# Side-chain changes in a minibinder against enamine deaminase RidA

The target was the enamine deaminase RidA from unclassified Betaproteobacteria.

Target sequence: MVTYRNPNTVRKPGAHYSQAAEVRPGARYLYIAGQTGRLPDDTIRVGIDAQAEQALHNLKAVLEDAGMGLEDLVDTTAYLVNPDHTAALKRAQETVLGDIKPPNTVVCVARLAHPEYLIEIHAVAAKEP

Starting binder sequence: GNLWDELSPAQQRRVERAVRNHRRAYGARVPRVQVTRDSEYGPLYRVLIVNRKGDAWVLRLRR

A model of the two together, with the target as the first chain:
Amino acid sequence: MVTYRNPNTVRKPGAHYSQAAEVRPGARYLYIAGQTGRLPDDTIRVGIDAQAEQALHNLKAVLEDAGMGLEDLVDTTAYLVNPDHTAALKRAQETVLGDIKPPNTVVCVARLAHPEYLIEIHAVAAKEP
Amino acid sequence: GNLWDELSPAQQRRVERAVRNHRRAYGARVPRVQVTRDSEYGPLYRVLIVNRKGDAWVLRLRR
Repeated sequence: MVTYRNPNTVRKPGAHYSQAAEVRPGARYLYIAGQTGRLPDDTIRVGIDAQAEQALHNLKAVLEDAGMGLEDLVDTTAYLVNPDHTAALKRAQETVLGDIKPPNTVVCVARLAHPEYLIEIHAVAAKEP
Repeated sequence: GNLWDELSPAQQRRVERAVRNHRRAYGARVPRVQVTRDSEYGPLYRVLIVNRKGDAWVLRLRR
């Protein structure tokens, strides 16, 4: 249902994303609230590598609850509080996503909603009914 | 120092539950728990849970 597209007429994307995701008619969509390094018991992982990995694992868990997988991601946005953290995000993406390369935007913000949050990941997924 | 004794019994049980939830990351050893005041985010305790390998988790509780 979802096709990743990387045209030669724009810059070749980096190792962990595609330029676009195309969804065919009839797909069901899942709009996924921002995921952080927080666990169900309300504890938060300490450190950017741990938080990025946890945020992606939380995203995977939300997808699985809806009968979807990481391959169904059509859009992701990562919010960081420090631009020096982009390397940790890329490592976490490699570990958790592997060869799955959804569109991805990374921006830095002054703060996230909780003082311990270093990263938040918003996503949209789509899959055949 | 460590403000553990300032936590209510209910708060202590909540921290102990968090420690149990992460027990596999700690193995058989009890992690260090440090309770401090949060000077920047209002009247909160900051509870830091750390294993011997340096993995860490934080929980914030209202004072």

Every structure and every effect on binding reported here came from computation, not experiment.

## Val58 to Tyr

Changing binder Val58 to Tyr was predicted to be neutral, and the starting design remained the reference. Both residues, on strand 3, made a backbone hydrogen bond with target Ile44 and packed against target Val46 and Glu116. Packing on Ile44 passed to binder Trp57, while binder Asn21 lost its hydrogen bond to target Asp41. The ring apparently redistributed contacts without net gain.

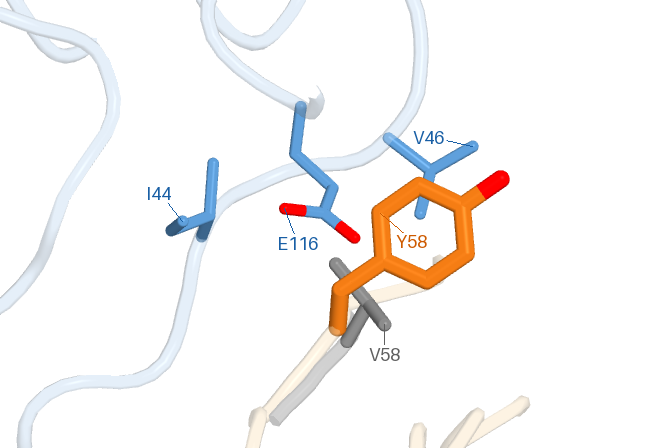
Val58 to Tyr, with the old side chain in gray, the new one in orange, and target Ile44, Val46 and Glu116 in blue. Throughout, dashed lines are the polar contacts of just the one model drawn; the text follows the consensus of the predictions, so the two can differ.

## Arg60 to Tyr

Predicted affinity rose with Arg60 to Tyr, and this variant became the reference. On strand 3, arginine had lain against target His114, Pro115 and Glu116, forming a salt bridge with the glutamate. Tyrosine kept that packing and hydrogen-bonded to Glu116 instead, although binder Val58 lost contact with target Val46. A rigid ring with a polar tip may suit this loop better than a flexible, charged chain.

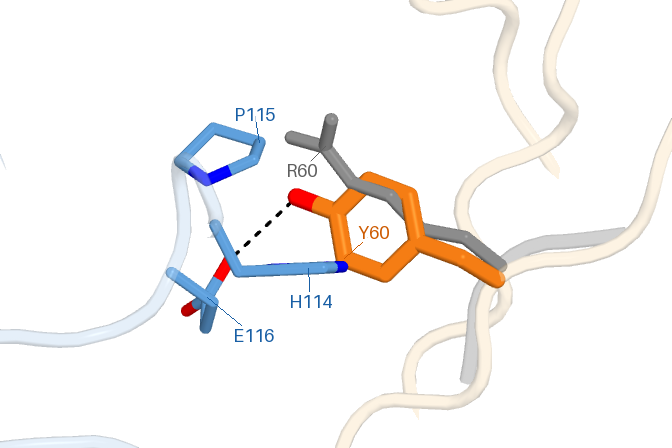
Arg60 to Tyr beside target His114, Pro115 and Glu116.

## Tyr41 to Trp and Tyr60 to Arg

The variant combining Tyr41 to Trp with Tyr60 to Arg ranked lower. In the binder loop, tryptophan kept tyrosine's packing against target Arg111 and Pro115 but lost its hydrogen bond to Arg111. Arg60 regained the salt bridge with target Glu116. Undoing the previous gain could explain the decline, so the tryptophan's own effect remained unclear.

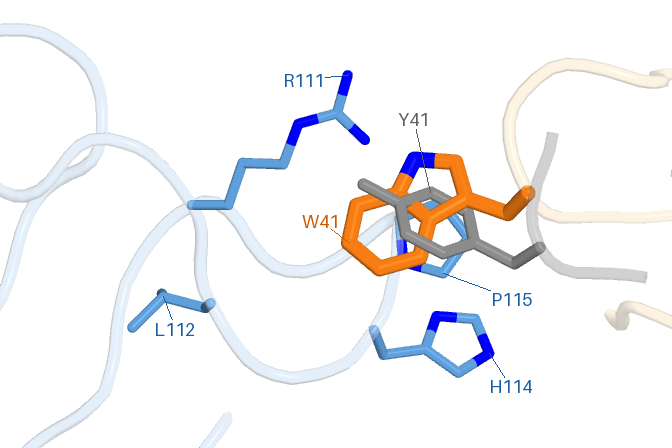
Tyr41 to Trp among target Arg111, Leu112, His114 and Pro115.

## Glu40 to Arg and Tyr41 to Leu

Together, Glu40 to Arg and Tyr41 to Leu were predicted to be beneficial, and both loop changes were carried forward. Glu40 had made no lasting target contact, whereas Arg40 rested on target Pro115 and formed a salt bridge with Glu116. Leu41 gave up target Arg111 and packed against His114 and Pro115, while binder Tyr60 lost contact with Pro115. The new charge pair plausibly helped, but this variant did not separate the two changes.

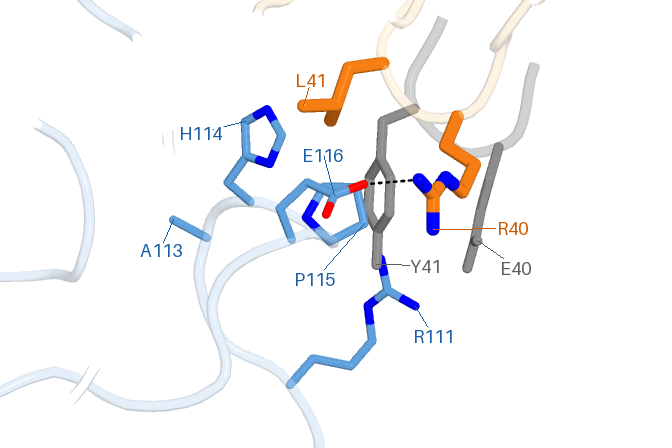
Glu40 to Arg and Tyr41 to Leu with target Arg111, Ala113, His114, Pro115 and Glu116.

## Ala56 to Gln

Ala56 to Gln left computed binding about level and was not kept. Either residue on strand 3 paired with the backbone of target Val46 and packed against it. Target Arg45 gained packing from binder Tyr26 and a salt bridge with binder Asp55, to no evident benefit. Position 56 seemed to work mainly through its backbone.

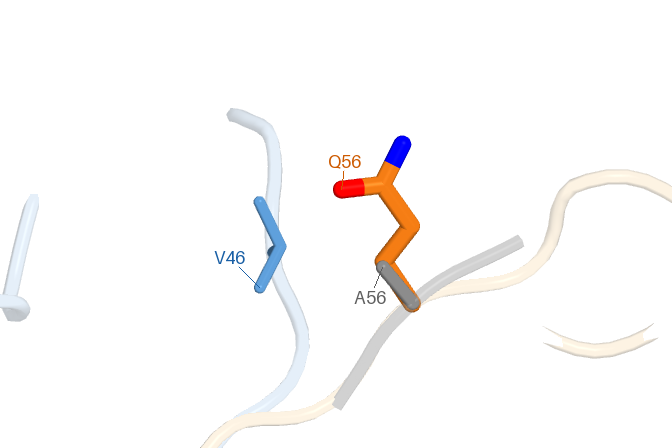
Ala56 to Gln next to target Val46.

## Arg46 to Lys

Replacing binder Arg46 with Lys was predicted to be deleterious. Both residues reached from strand 2 to form a salt bridge with target Glu116, so the contacts alone did not explain the loss. Arginine's broad guanidinium group may hold the carboxylate in a better geometry than lysine's amine.

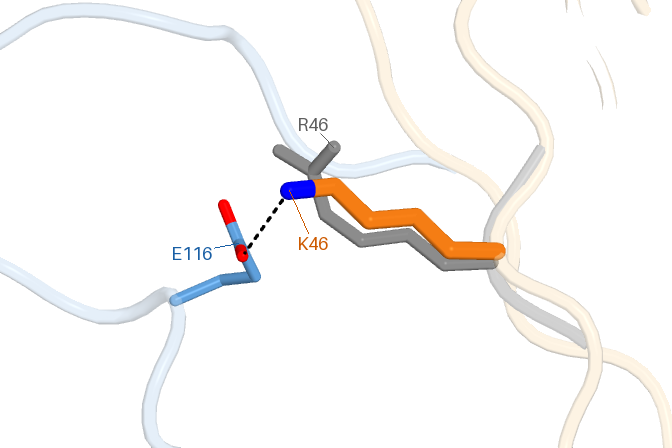
Arg46 to Lys with target Glu116.

## Leu48 to Phe and Val58 to Trp

Computed binding went down when Leu48 to Phe was paired with Val58 to Trp. Position 48, on strand 2, only grazed target Val46 with either side chain. Trp58 kept the backbone bond to target Ile44 and the packing on Glu116, adding contact with Val46 and a hydrogen bond to Glu116. These gains did not account for the decline, and neither change could be blamed individually.

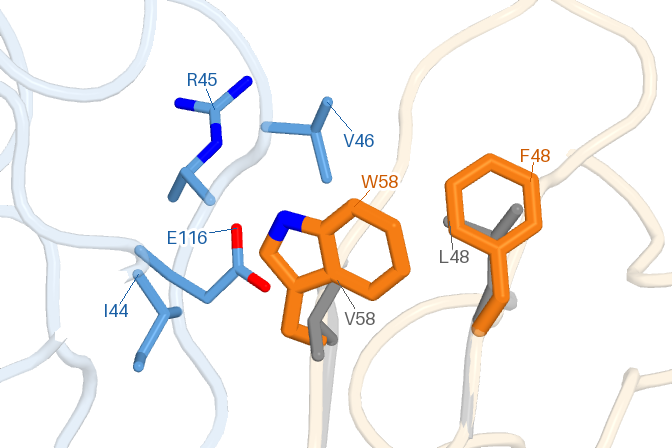
Leu48 to Phe and Val58 to Trp near target Ile44, Arg45, Val46 and Glu116.

## Arg46 to Thr

With Arg46 to Thr, the binder ranked far lower. The complex could not be modelled reliably, leaving the new contacts unknown. Threonine is short and uncharged and cannot reproduce the salt bridge to target Glu116. Alongside the milder loss with lysine, this suggested that both charge and side-chain shape mattered here.

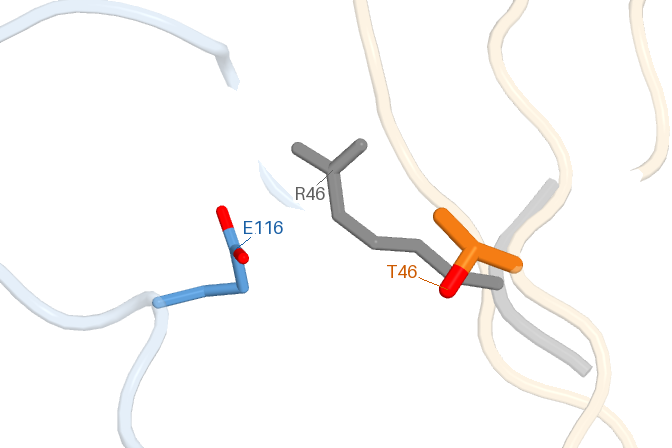
Arg46 to Thr, shown with target Glu116.

## Tyr60 to Leu

Predicted affinity fell on changing Tyr60 to Leu. Leucine still packed against target His114 and Glu116 and also reached Pro115, but it could not hydrogen-bond to Glu116. Binder Leu41 also lost contact with His114. Since tyrosine outranked both leucine and arginine, the site appeared to favor a ring combined with a hydrogen-bond donor.

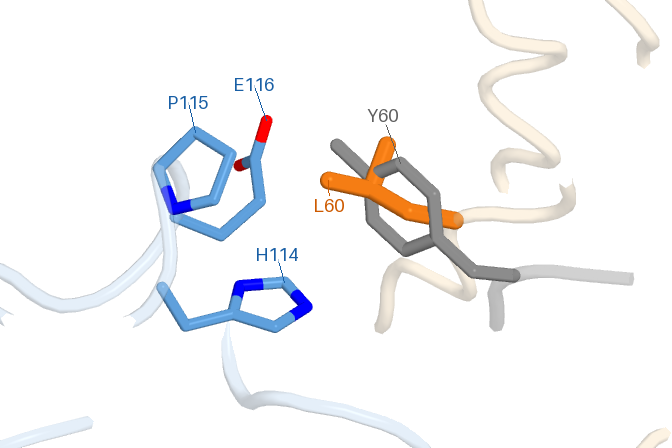
Tyr60 to Leu alongside target His114, Pro115 and Glu116.

## Ala18 to Tyr

Ala18 to Tyr was predicted to be damaging. The alanine on helix 1 had scarcely reached target Asp41 and Thr43, while tyrosine packed against both and hydrogen-bonded to the Asp41 backbone. Hydrogen bonds from binder Asn21 to Asp41 and from binder His22 to Thr43 disappeared. The ring may have been too bulky for the space between helix and target loop.

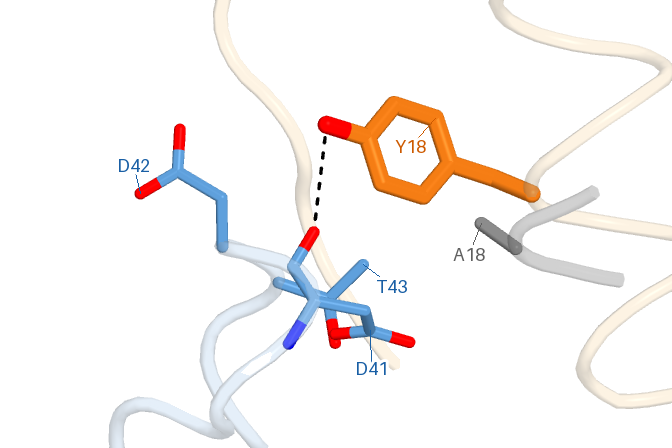
Ala18 to Tyr beside target Asp41, Asp42 and Thr43.

## Leu59 to Arg

The Leu59 to Arg variant ranked lower than the reference. Arginine preserved this strand 3 position's packing on target Asp42 and Thr43, adding a salt bridge with Asp42 and a hydrogen bond to the Asp41 backbone. Binder Asn21 and His22 lost their bonds to target Asp41 and Thr43, respectively. The cost of stripping water from a charged group may have outweighed the new polar contacts.

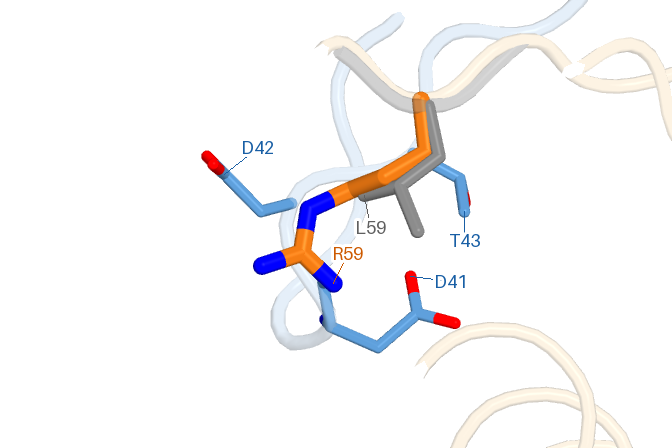
Leu59 to Arg near target Asp41, Asp42 and Thr43.

## Leu41 to Thr

Changing binder Leu41 to Thr was predicted to be tolerated, though the reference kept leucine. Threonine stayed against target Pro115 but no longer packed on His114. That contact therefore seemed dispensable for this loop position.

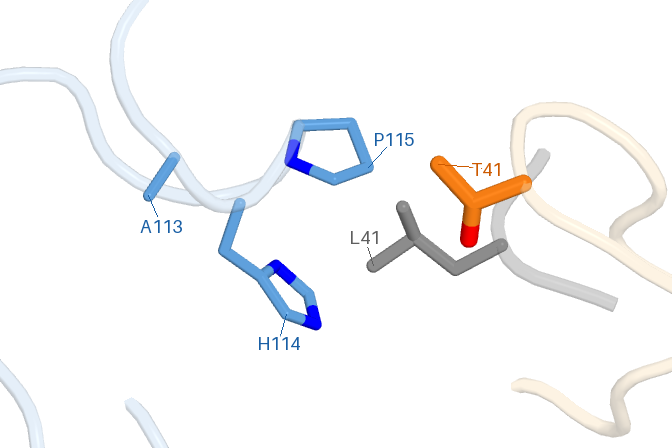
Leu41 to Thr with target Ala113, His114 and Pro115.

## His22 to Phe

Predicted affinity held steady with His22 to Phe, and histidine was retained. From helix 1 it had hydrogen-bonded to target Asp41 and Thr43, whereas phenylalanine found no consistent partner. Binder Tyr60 gained packing on target Ile44. Either the histidine's bonds contributed little or the new packing offset their loss.

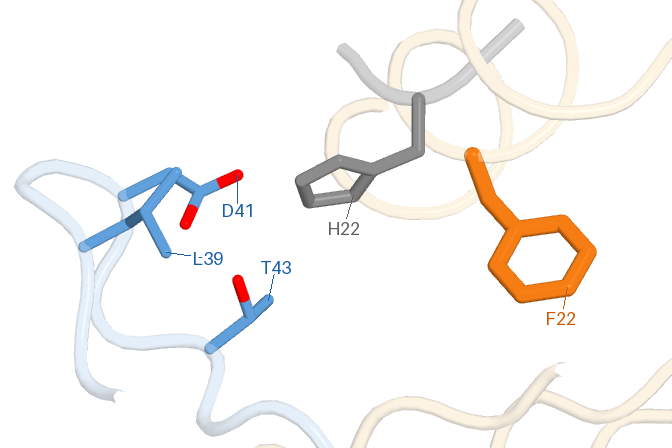
His22 to Phe near target Leu39, Asp41 and Thr43.

## Val58 to Thr

Val58 to Thr sent computed binding down. The backbone bond to target Ile44 and the packing on Glu116 both persisted, so no lost contact explained the result. Threonine resembles valine in shape but replaces a methyl with a hydroxyl. Given that tyrosine had been tolerated earlier, polarity close to the paired backbones may have been the drawback.

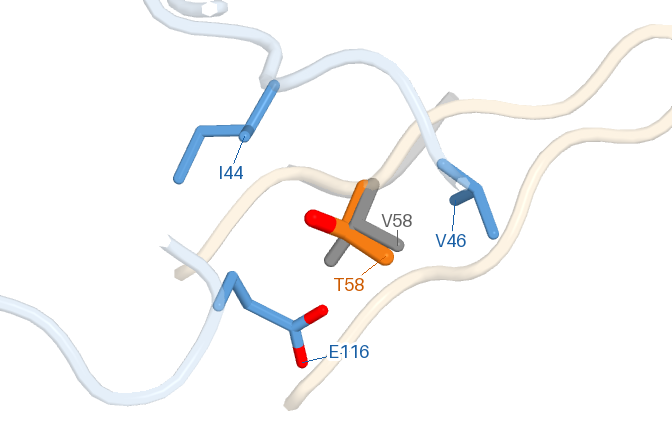
Val58 to Thr beside target Ile44, Val46 and Glu116.

## Ala18 to Ile

Ala18 to Ile was predicted to be advantageous and entered the reference. Isoleucine turned alanine's marginal contact with target Asp41 and Thr43 into packing, and binder Trp57 gained contact with target Leu39. Binder Asn21 and His22 lost the same hydrogen bonds as with Tyr18, so those losses alone were unlikely to explain the tyrosine result. A medium-sized aliphatic side chain probably fitted the gap better.

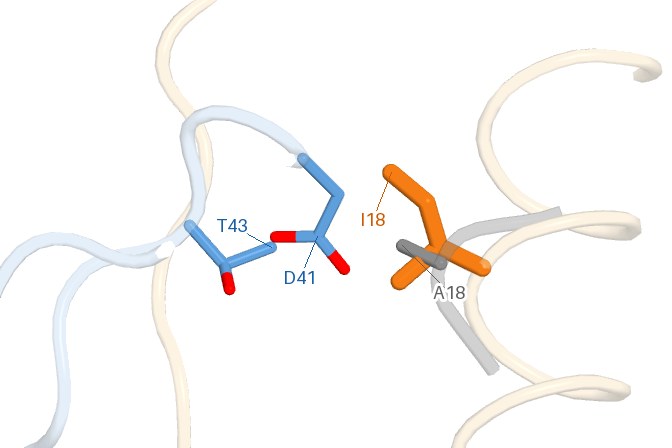
Ala18 to Ile next to target Asp41 and Thr43.

## Arg23 to Glu

Computed binding went up with Arg23 to Glu, which was also carried forward. Neither residue at this helix 1 position made persistent contact with the target, so the interface offered no direct explanation. An effect on the binder's own fold or charge balance was possible.

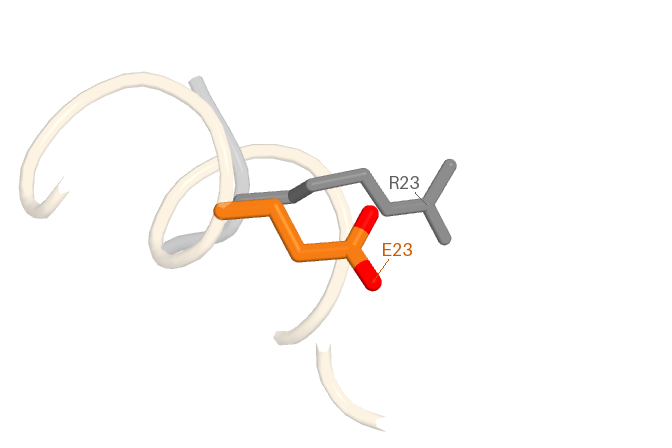
Arg23 to Glu, with no target residue near enough to be drawn.

## Arg40 to Met

The Arg40 to Met variant ranked lower, and arginine stayed. Methionine preserved the loop's packing against target Pro115 but lost the salt bridge with Glu116. This pointed to the charge as a useful part of Arg40, beyond the packing of its long side chain.

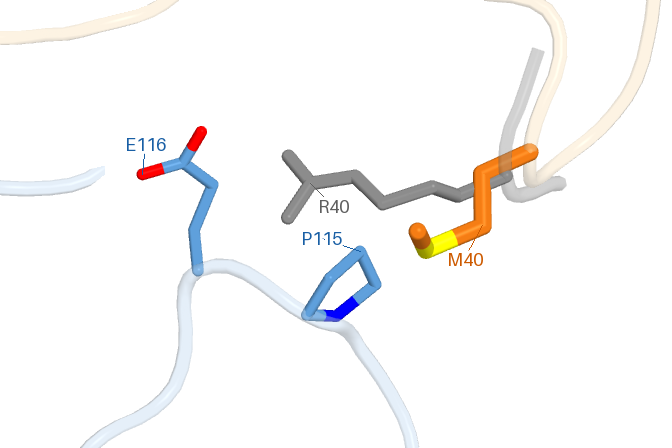
Arg40 to Met with target Pro115 and Glu116.

## The resulting design and what the target favored

The best design carried Ala18 to Ile, Arg23 to Glu, Glu40 to Arg, Tyr41 to Leu and Arg60 to Tyr. It ranked far higher than the start, and its interface was predicted with confidence.

Final binder sequence: GNLWDELSPAQQRRVERIVRNHERAYGARVPRVQVTRDSRLGPLYRVLIVNRKGDAWVLYLRR

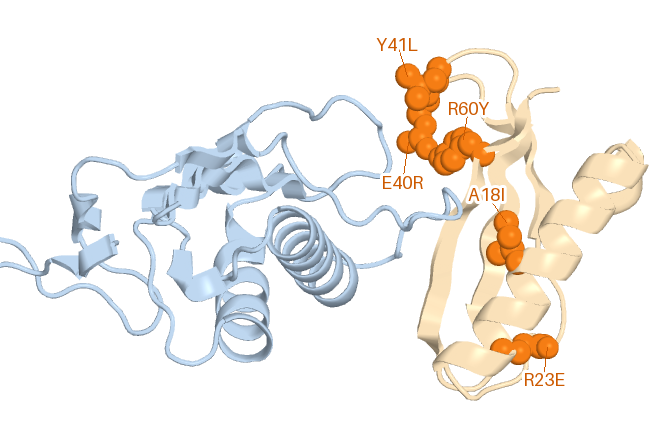
The whole final complex, with the target in pale blue, the binder in pale orange and the side chains that differ from the start as orange spheres.

The predictions favored a binder that paired strand 3 with a target loop, through backbone bonds from binder Ala56 to target Val46 and from binder Val58 to target Ile44. Position 56 tolerated glutamine, and position 58 suited valine or tyrosine. Hydrophobic side chains covered the same loop: binder Trp57 on target Leu39, Thr43 and Arg45, binder Leu59 on target Asp42 and Thr43, and binder Ile18 on Thr43. Binder Arg14 and Asp55 formed salt bridges with target Asp42 and Arg45, respectively, but like Trp57 they were never varied.

At the target loop spanning His114 to Glu116, the predictions favored surrounding the glutamate with arginines at binder positions 40 and 46 and a hydrogen-bonding tyrosine at 60. Leucine or threonine served at binder position 41, against target Pro115. Glutamate was preferred to arginine at binder position 23 for reasons the contacts did not reveal.

In the binder, the predictions argued most strongly against a short, uncharged residue in place of Arg46. They also disfavored lysine there, methionine at 40, leucine or arginine at 60, threonine at 58, tyrosine at 18 and arginine at 59. The last two made new polar contacts and still ranked lower, so added contacts alone were a poor guide to predicted affinity.